Nanobody substitutions against a Cohnella DUF1934 protein

The target is a DUF1934 domain-containing protein from Cohnella.

Target sequence: MNGSEPRRVRIELHSGGANGNGVAEYRGMLYPKPGGCYIRYEENDEGRGRCSVTFKRDESGLTLLRHGEVQAEQSFRPGQRTAGWYASPAGRLRLEMDTFALVSKERAADGLADGPEQGDEDGKGNDAADGLELSIEWQYDLWVNDEKTDRFDLRLMIWEDNES

Starting nanobody, numbered sequentially along the chain: QVQLQESGGGLVQPGGSLRLSCAASGYDLSLIWANWVRQAPGEGREWVSGIFTIFGPKYYADSVKGRFTIARDNVKNTLYLLMDSLKSDDTAVYYCARGRKRTGDVDEFDYWGQGTQVTVSS

This is the structural model for those sequences.
């Protein structure tokens, strides 16, 4: 991995649900940081719900930020129930996330390896041929204003964007 | 009280397009799992599309995938269904509906609009 420079990326967000899996696709930037990275892309709901999305991946877990026509902050810490919020002109929602698992894998100089919490140099990634830069999978239960809603199984997948 | 009100239905030729709107009033919880459901004459209710208000993935029934787009306007607290390449099979009353968790099971939805008629006529 050519690891210290920001890179253009293709992003897929996979979400499991009762109606089958949803996939959203984006283009954005990957910003490597010591011990993790930031991923940034734009959401645009048919030109009416624009916001900038940032995922921050570090040793403690994953943080999601939205800024724009809506604003949000959610933290996902394995084994923990964390507080967050989502705000729009229509109002503010209090969120809680009870995160059961979070696994990430990053491209290393000699192949894809397990994420920072594993950090094992003996681990071998053999995914270099498909161009995958980063994969994050996490599972959590969500509460909105103290009411339990749904369980999420999410997978964020990031490829280098060489040309589009 | 949460209220949902659809608009934008009408008569359209096959191959045409329509945009349905669903205005919501009350708390933001009215759009947590926001859905379009349709009911053709003499048929049961069929889930069409859904979107979760917290983040972006959109879900579609196979019968409409590639032709319909669900969207929301967070400023107006409004849900949309953009319908392209309409067919006579799309003739139905279209409802917006809210649930708490992502599911296409219409019996799980707790708030419903009054519906708007879409007629695709050759």
């Amino acid at each position: 991995m050519n690891g210290s420079e920001p890179r253009r990326v293709r992003i897929e967000l996979h979400s499991g649900g009762a109606n089958g899996n949803g996939v959203a696709e984006y283009r954005g930037m990957l910003y490597p940081k010591p011990g993790g990275c930031y991923i940034r892309y734009e959401e645009n709901d048919e030109g009416r719900g624009r916001c900038s999305v940032t995922f921050k991946r570090d040793e403690s877990g994953l943080t999601l930020l939205r800024h724009g026509e809506v604003q949000a902050e959610q933290s996902f810490r394995p084994g923990q129930r964390t507080a967050g919020w989502y705000a729009s002109p229509a109002g503010r929602l209090r969120l809680e996330m009870d995160t059961f698992a979070l696994v990430s894998k990053e491209r290393a100089a000699d192949g894809l390896a397990d994420g920072p919490e594993q950090g094992d140099e003996d681990g071998k990634g053999n995914d270099a041929a498909d161009g995958l830069e980063l994969s994050i999978e996490w599972q959590y239960d969500l509460w909105v204003n103290d009411e339990k809603t749904d369980r999420f199984d999410l997978r964020l997948m990031i490829w280098e964007d060489n040309e589009s | 009280q949460v209220q949902l009100q659809e608009s934008g239905g009408g008569l359209v030729q096959p191959g045409g397009s329509l945009r349905l709107s669903c205005a919501a009033s009350g708390y933001d919880l009215s759009l947590i799992w926001a859905n379009w459901v349709r009911q053709a004459p003499g048929e049961g209710r069929e889930w069409v599309s859904g979107i979760f208000t917290i983040f972006g993935p959109k879900y579609y029934a196979d019968s409409v995938k590639g032709r319909f787009t669900i969207a929301r306007d967070n400023v107006k607290n409004t849900l949309y269904l953009l319908m392209d390449s309409l067919k006579s099979d799309d003739t139905a009353v279209y409802y917006c509906a809210r649930g708490r968790k992502r599911t296409g099971d219409v019996d799980e939805f707790d708030y419903w609009g009054q519906g708007t008629q879409v007629t695709v006529s050759s």

Every structure and outcome here is a computed prediction, and none comes from an experiment.

(1) Problem: Does F52Y/T103V affect how the starting nanobody binds the target? Solution: It seems to: predicted binding weakens. F52 in CDR2 lies against target L142 and F152, while the backbone of T103 in CDR3 hydrogen-bonds to target N19. Tyrosine's hydroxyl may suit that hydrophobic patch poorly, but the variant has no reliable pose, and neither substitution can be blamed alone. The starting design remains the incumbent.

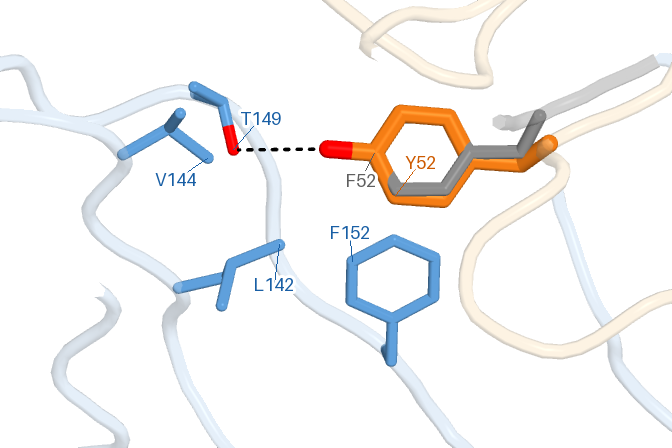
F52Y near target L142, V144 and F152, with the old side chain gray, the new one orange and target residues blue. In every panel, a dashed line is a polar contact in that particular model; some don't hold up in repeat predictions, and the text doesn't count them.

(2) Problem: Is I32F/R100Q predicted to strengthen or weaken binding? Solution: It is predicted to weaken it greatly. Binder I32 in CDR1 touches target V144, and R100 in CDR3 forms a salt bridge with target E147. Phenylalanine adds bulk and glutamine removes the charge. Either could matter, but the model cannot place this design confidently.

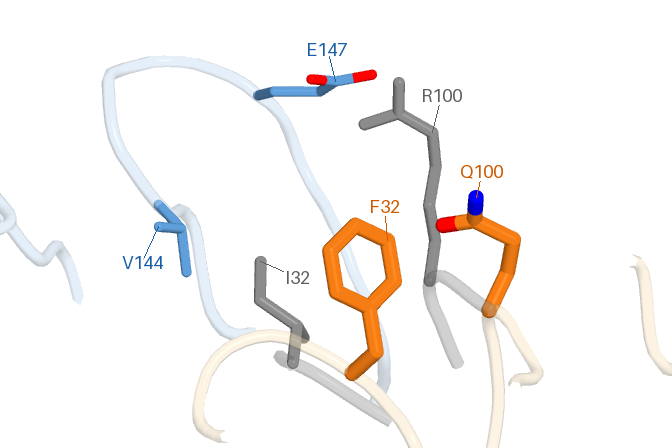
I32F/R100Q beside target V144 and E147.

(3) Problem: What happens to binding with F52N/R102L? Solution: Predicted binding goes down. Binder R102 forms a salt bridge with target D150, hydrogen-bonds to target S15, G16 and R151, and rests against target F152. Leucine cannot supply those polar side-chain contacts, while asparagine removes the aromatic ring at binder position 52. With no dependable pose, both remain possible causes.

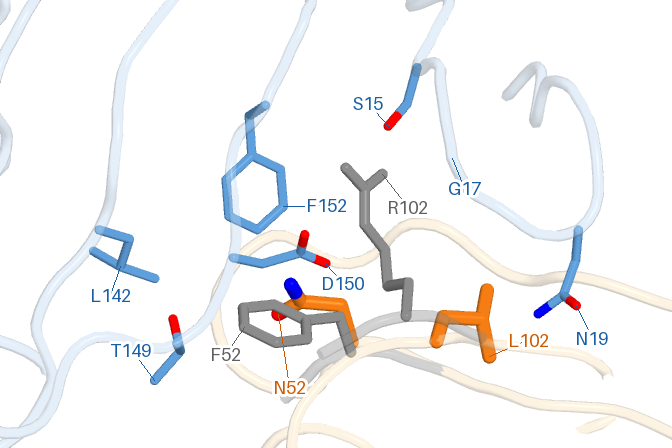
F52N/R102L laid onto the earlier pose, near target S15, L142, D150 and F152.

(4) Problem: Does I32V/R100E affect binding? Solution: It seems to: modelled binding weakens sharply. Valine shortens the side chain facing target V144, and glutamate puts a negative charge where arginine pairs with target E147. Repulsion is plausible, although the substitutions come together and their new contacts are uncertain.

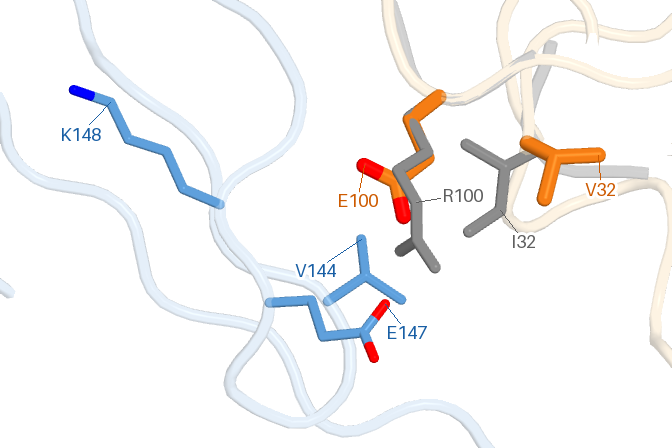
I32V/R100E laid onto the earlier pose, near target V144, E147 and K148.

(5) Problem: Is G104R predicted to strengthen or weaken binding? Solution: It is predicted to strengthen it. In CDR3, glycine's backbone hydrogen bond to target N19 gives way to arginine packing against that loop residue. Framework R72 and D73 gain backbone hydrogen bonds with target R48 and G47, although binder W47 loses target N19 and binder T53 its bond to target Y86. The added contacts may outweigh the losses. G104R is carried forward in the new incumbent.

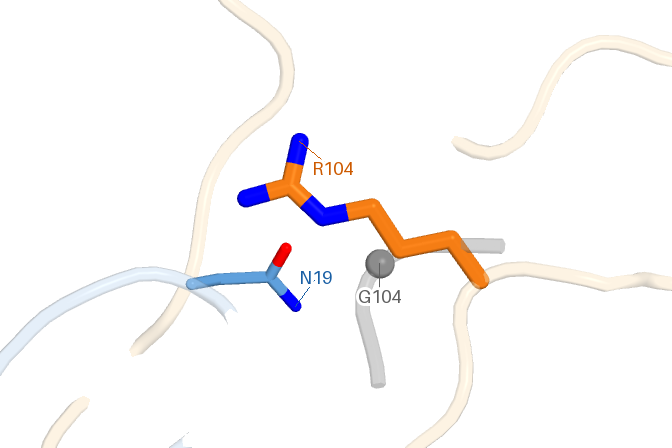
G104R beside target N19.

(6) Problem: What happens to binding when the incumbent takes P57N? Solution: It is expected to fall. Proline in CDR2 sits against target strand residues S15 and G22. Asparagine hydrogen-bonds to S15 but gives up that packing, and binder I54 and N74 lose contacts with target L95 and S88. The new bond apparently does not replace proline's fit or rigidity.

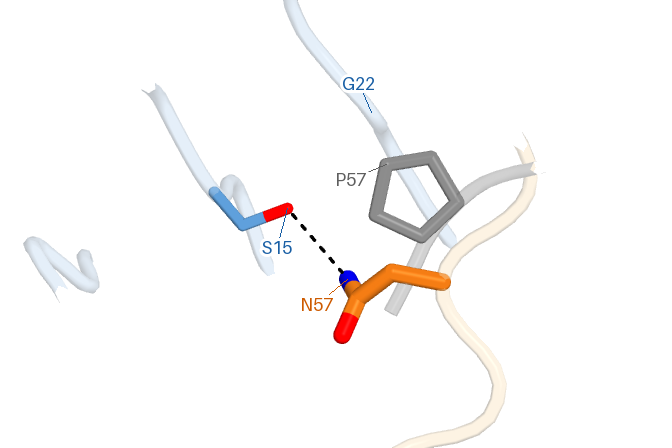
P57N beside target S15 and G22.

(7) Problem: Does T53Y alter binding? Solution: Apparently so: computed binding weakens. The backbone of binder T53 hydrogen-bonds to target R48, whereas tyrosine only grazes target Y86. Binder R72 also loses its bond to R48, and binder L29 leaves target G91 and L93. Despite new contacts for binder F55 and Y59, the large ring seems to unsettle the neighboring loops.

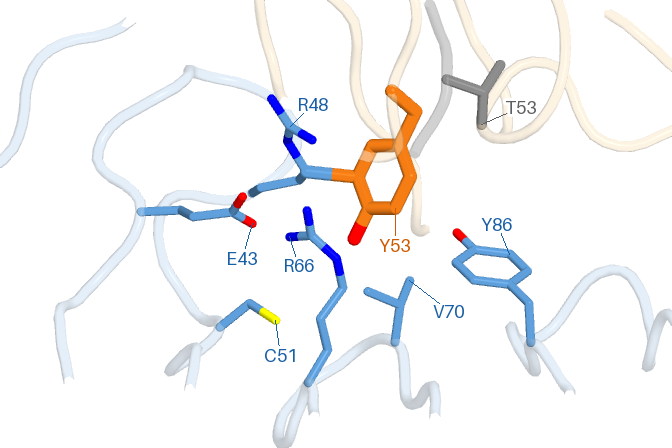
T53Y with the old binder laid onto the new pose, near target R48, R66 and Y86.

(8) Problem: Is F52N/R102L predicted to strengthen or weaken binding now that R104 is present? Solution: It is predicted to weaken it greatly. The pair removes the ring that meets target L142 and F152, along with the charge that pairs with target D150, and no trustworthy pose emerges. Binder R104 does not rescue the combination.

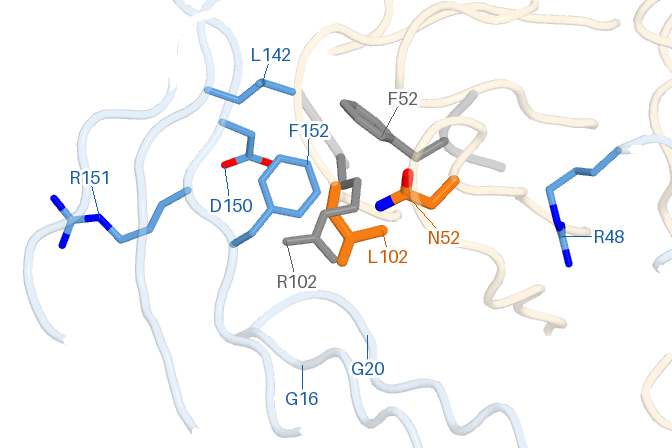
F52N/R102L near target R48, L142, D150 and F152.

(9) Problem: What happens to binding with R100K? Solution: Predicted binding stays about the same. Lysine preserves the salt bridge from CDR3 to target E147, suggesting that either positive side chain serves in this pose. The incumbent keeps R100.

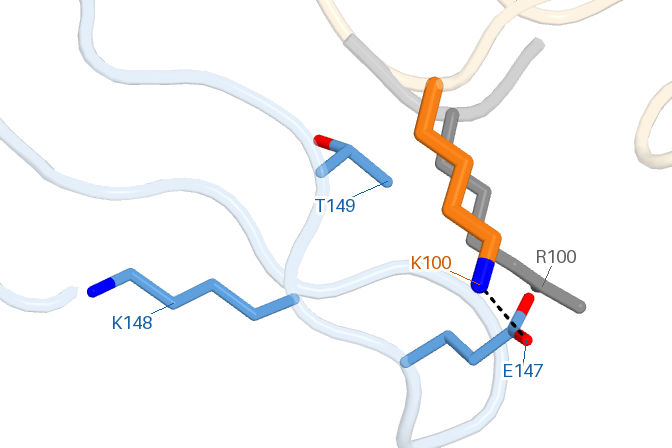
R100K beside target E147, K148 and T149.

(10) Problem: Does L29V/K58E affect binding? Solution: It doesn't appear to in the prediction. Valine in CDR1 keeps leucine's contact with target L93 but loses G91. In CDR2, K58's salt bridges to target D45 and E46 give way to a like charge near D45. Binder I32 gains target T149, but the contacts do not really explain why the reversal costs so little. Neither substitution is kept.

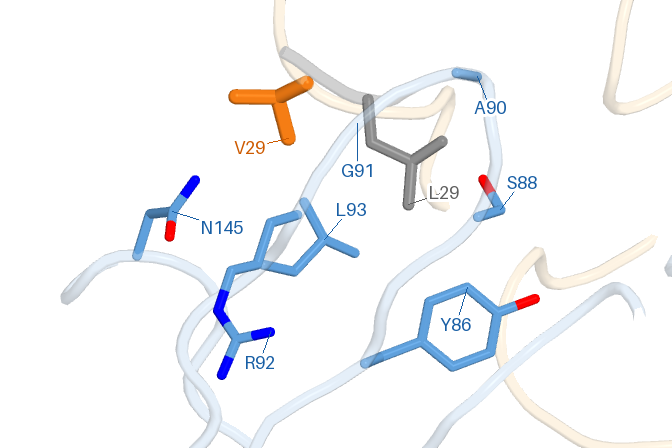
L29V near target Y86, G91 and L93.

(11) Problem: Is Y27V/K58H predicted to strengthen or weaken binding? Solution: Neither; predicted binding is about level. Binder position 27 loses a faint contact with target A90, and histidine at 58 rests against target D45 without either of lysine's salt bridges. Hydrogen bonds elsewhere are both gained and lost. Those bridges again look dispensable, and the incumbent stands.

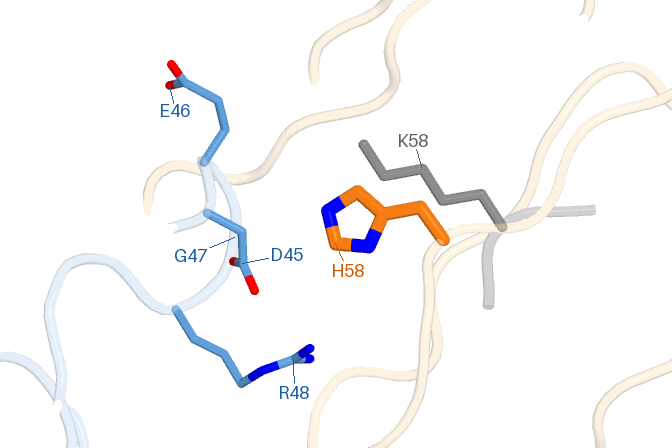
K58H beside target D45, E46 and R48.

(12) Problem: What happens to binding with D28S/K58T? Solution: Modelled binding goes down. Binder D28 brushes target A90 and K58 pairs with target D45 and E46, but neither replacement holds a steady contact. Since other designs tolerate losing those bridges, a likelier cause is the packing lost elsewhere: binder L29 leaves target G91 and L93, and binder F55 leaves target F152.

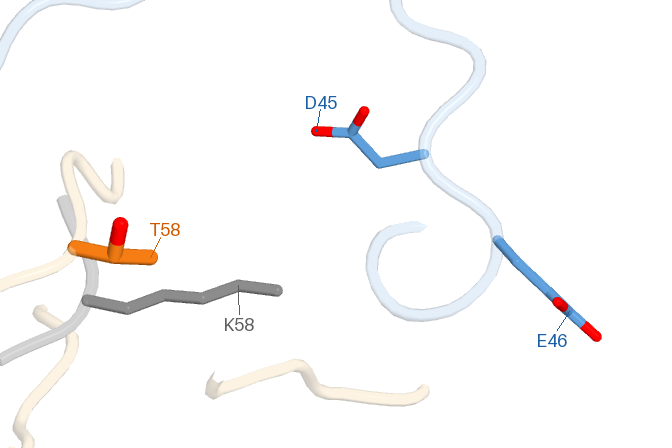
K58T beside target D45 and E46.

(13) Problem: Does L29P/R100H affect binding? Solution: It seems to: predicted binding improves. Proline keeps leucine's contacts with target G91 and L93, while histidine gives up the bridge to target E147 and only skims T149. The pose shifts: binder Y27, T53 and F55 gain target A90, Y86 and L13 respectively, while CDR2 loses some hydrophobic contacts. The benefit may lie in this repositioning, and neither substitution can take sole credit. Both join G104R in the new incumbent.

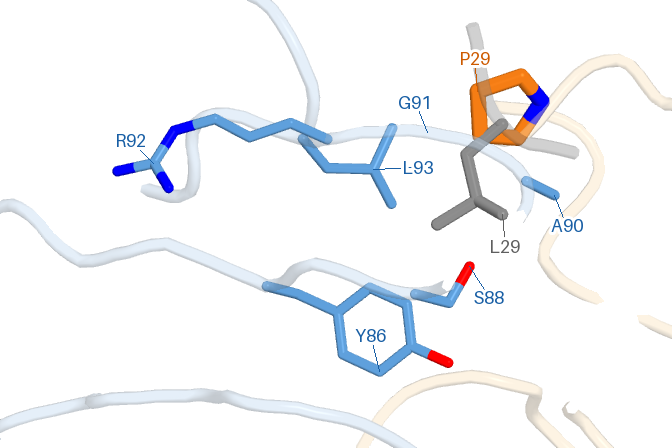
L29P near target A90, G91 and L93.

(14) Problem: Is P29M/H100F predicted to strengthen or weaken binding? Solution: It is predicted to weaken it. Methionine meets target Y86 and L93 in place of G91 and L93, and phenylalanine lies against target E147 and T149, making more contact than histidine. However, the pose moves again, breaking the contacts of binder Y27 with target A90 and binder T53 with target Y86. Larger side chains may gain local packing at the expense of overall fit.

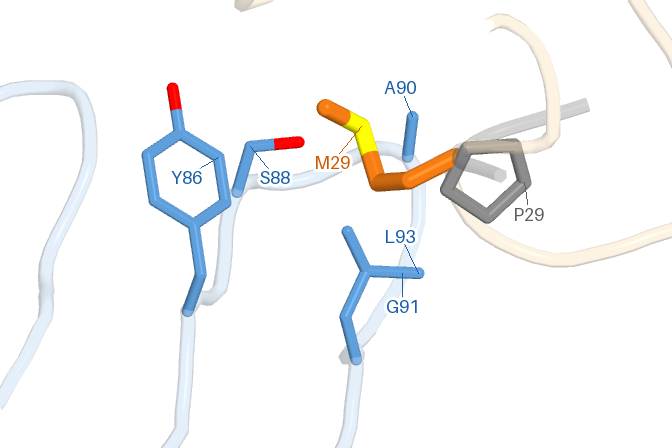
P29M near target Y86, G91 and L93.

(15) Problem: What happens to binding with P29L/F52Y? Solution: Computed binding drops steeply. In the incumbent, P29 touches target G91 and L93, and F52 touches target F152; the variant has no credible pose. Leucine at 29 is tolerated in earlier designs, whereas both designs with F52Y lose ground. Suspicion therefore falls on the hydroxyl, though it is not tested alone.

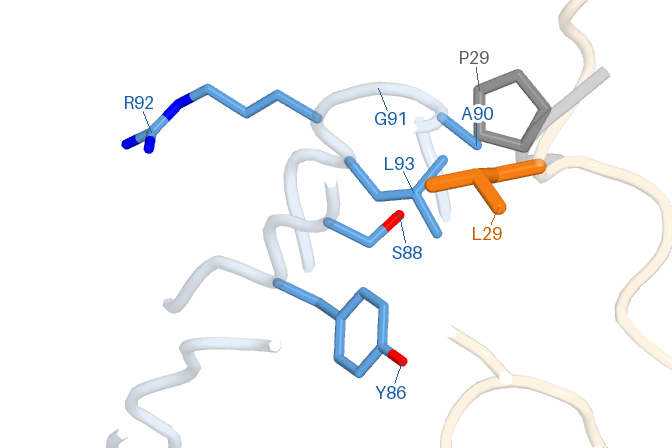
P29L near target Y86, G91 and L93.

(16) Problem: Does P29G/R102G affect binding? Solution: It seems to: predicted binding improves. Binder G29 makes only light contact with target L93 and V144. G102 gives up arginine's side-chain bonds to target S15, D150 and R151, and hydrogen-bonds to D150 through its backbone. Meanwhile, CDR1 residues Y27, S30 and I32 gain target L93, E147 and T149 respectively, although CDR2 loses some contacts. Small, flexible glycines may let the loops settle against the target. Both enter the incumbent, their separate effects unknown.

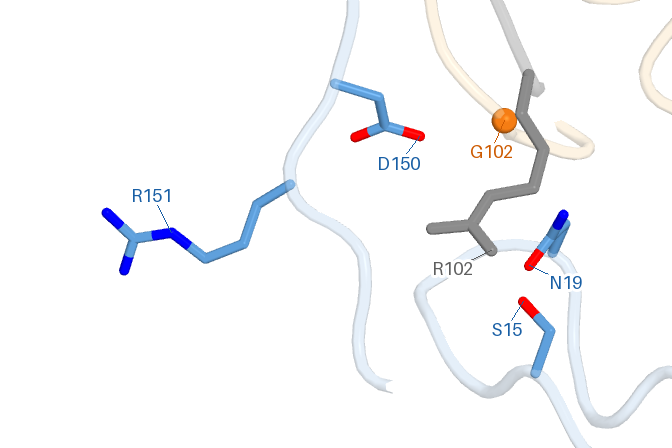
R102G near target S15, N19, D150 and R151.

(17) Problem: Is G102D predicted to strengthen or weaken binding? Solution: It is predicted to weaken it. The backbone bond to target D150 disappears, leaving aspartate in marginal contact with target S15, G16, G17 and D150. Binder K101 also loses D150, and binder W33 loses target N19. Repulsion between the aspartates, or the loss of glycine's backbone freedom, could explain this. The incumbent keeps G102.

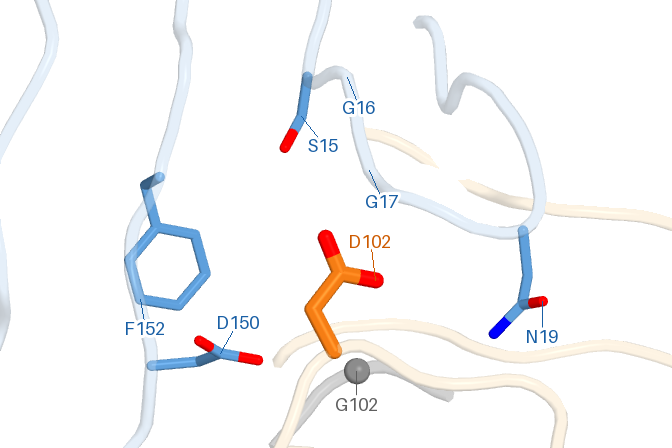
G102D near target S15, G16, G17 and D150.

The best design overall carries L29G/R100H/R102G/G104R. It has a confidently modelled interface and is predicted to bind far better than the start.

Final sequence: QVQLQESGGGLVQPGGSLRLSCAASGYDGSLIWANWVRQAPGEGREWVSGIFTIFGPKYYADSVKGRFTIARDNVKNTLYLLMDSLKSDDTAVYYCARGHKGTRDVDEFDYWGQGTQVTVSS

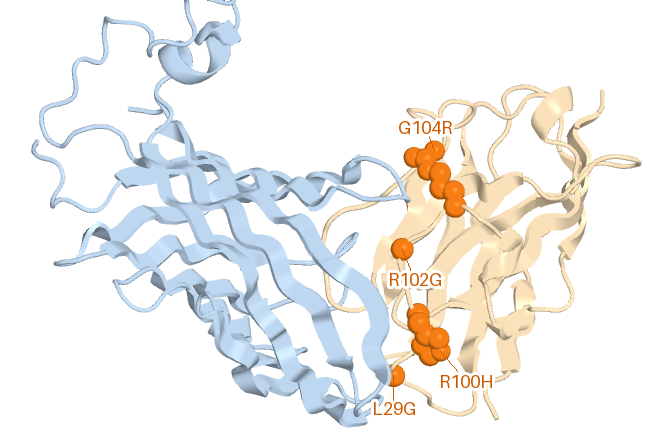
The final complex, with the target pale blue, the binder pale orange and side chains that differ from the start as orange spheres.

The predictions favor a hydrophobic CDR2 against the target's strands: binder F52 and F55 on target F152, I54 on target Y86, and P57 on target L13, S15 and G22 to A24. Around this center, binder Y27 and I32 cover target L93 and T149, Y59 hydrogen-bonds to target S15, and framework residues 71 to 74 meet target D45, E46, R48 and Y86.

They also favor arginine at binder position 104, against target N19, the only gain traced to a single substitution. Glycines at 29 and 102 are favored as a pair, alongside histidine at 100 against target E147 and T149. Fit seems to count for more than salt bridges, since those from binder positions 58, 100 and 102 can each be lost in a suitable setting.

The predictions argue against tyrosine at binder position 53, asparagine at 57 and aspartate at 102. Less certainly, because they appear only in pairs, they disfavor more polar replacements for F52 and the combinations I32F/R100Q, I32V/R100E, D28S/K58T and P29M/H100F.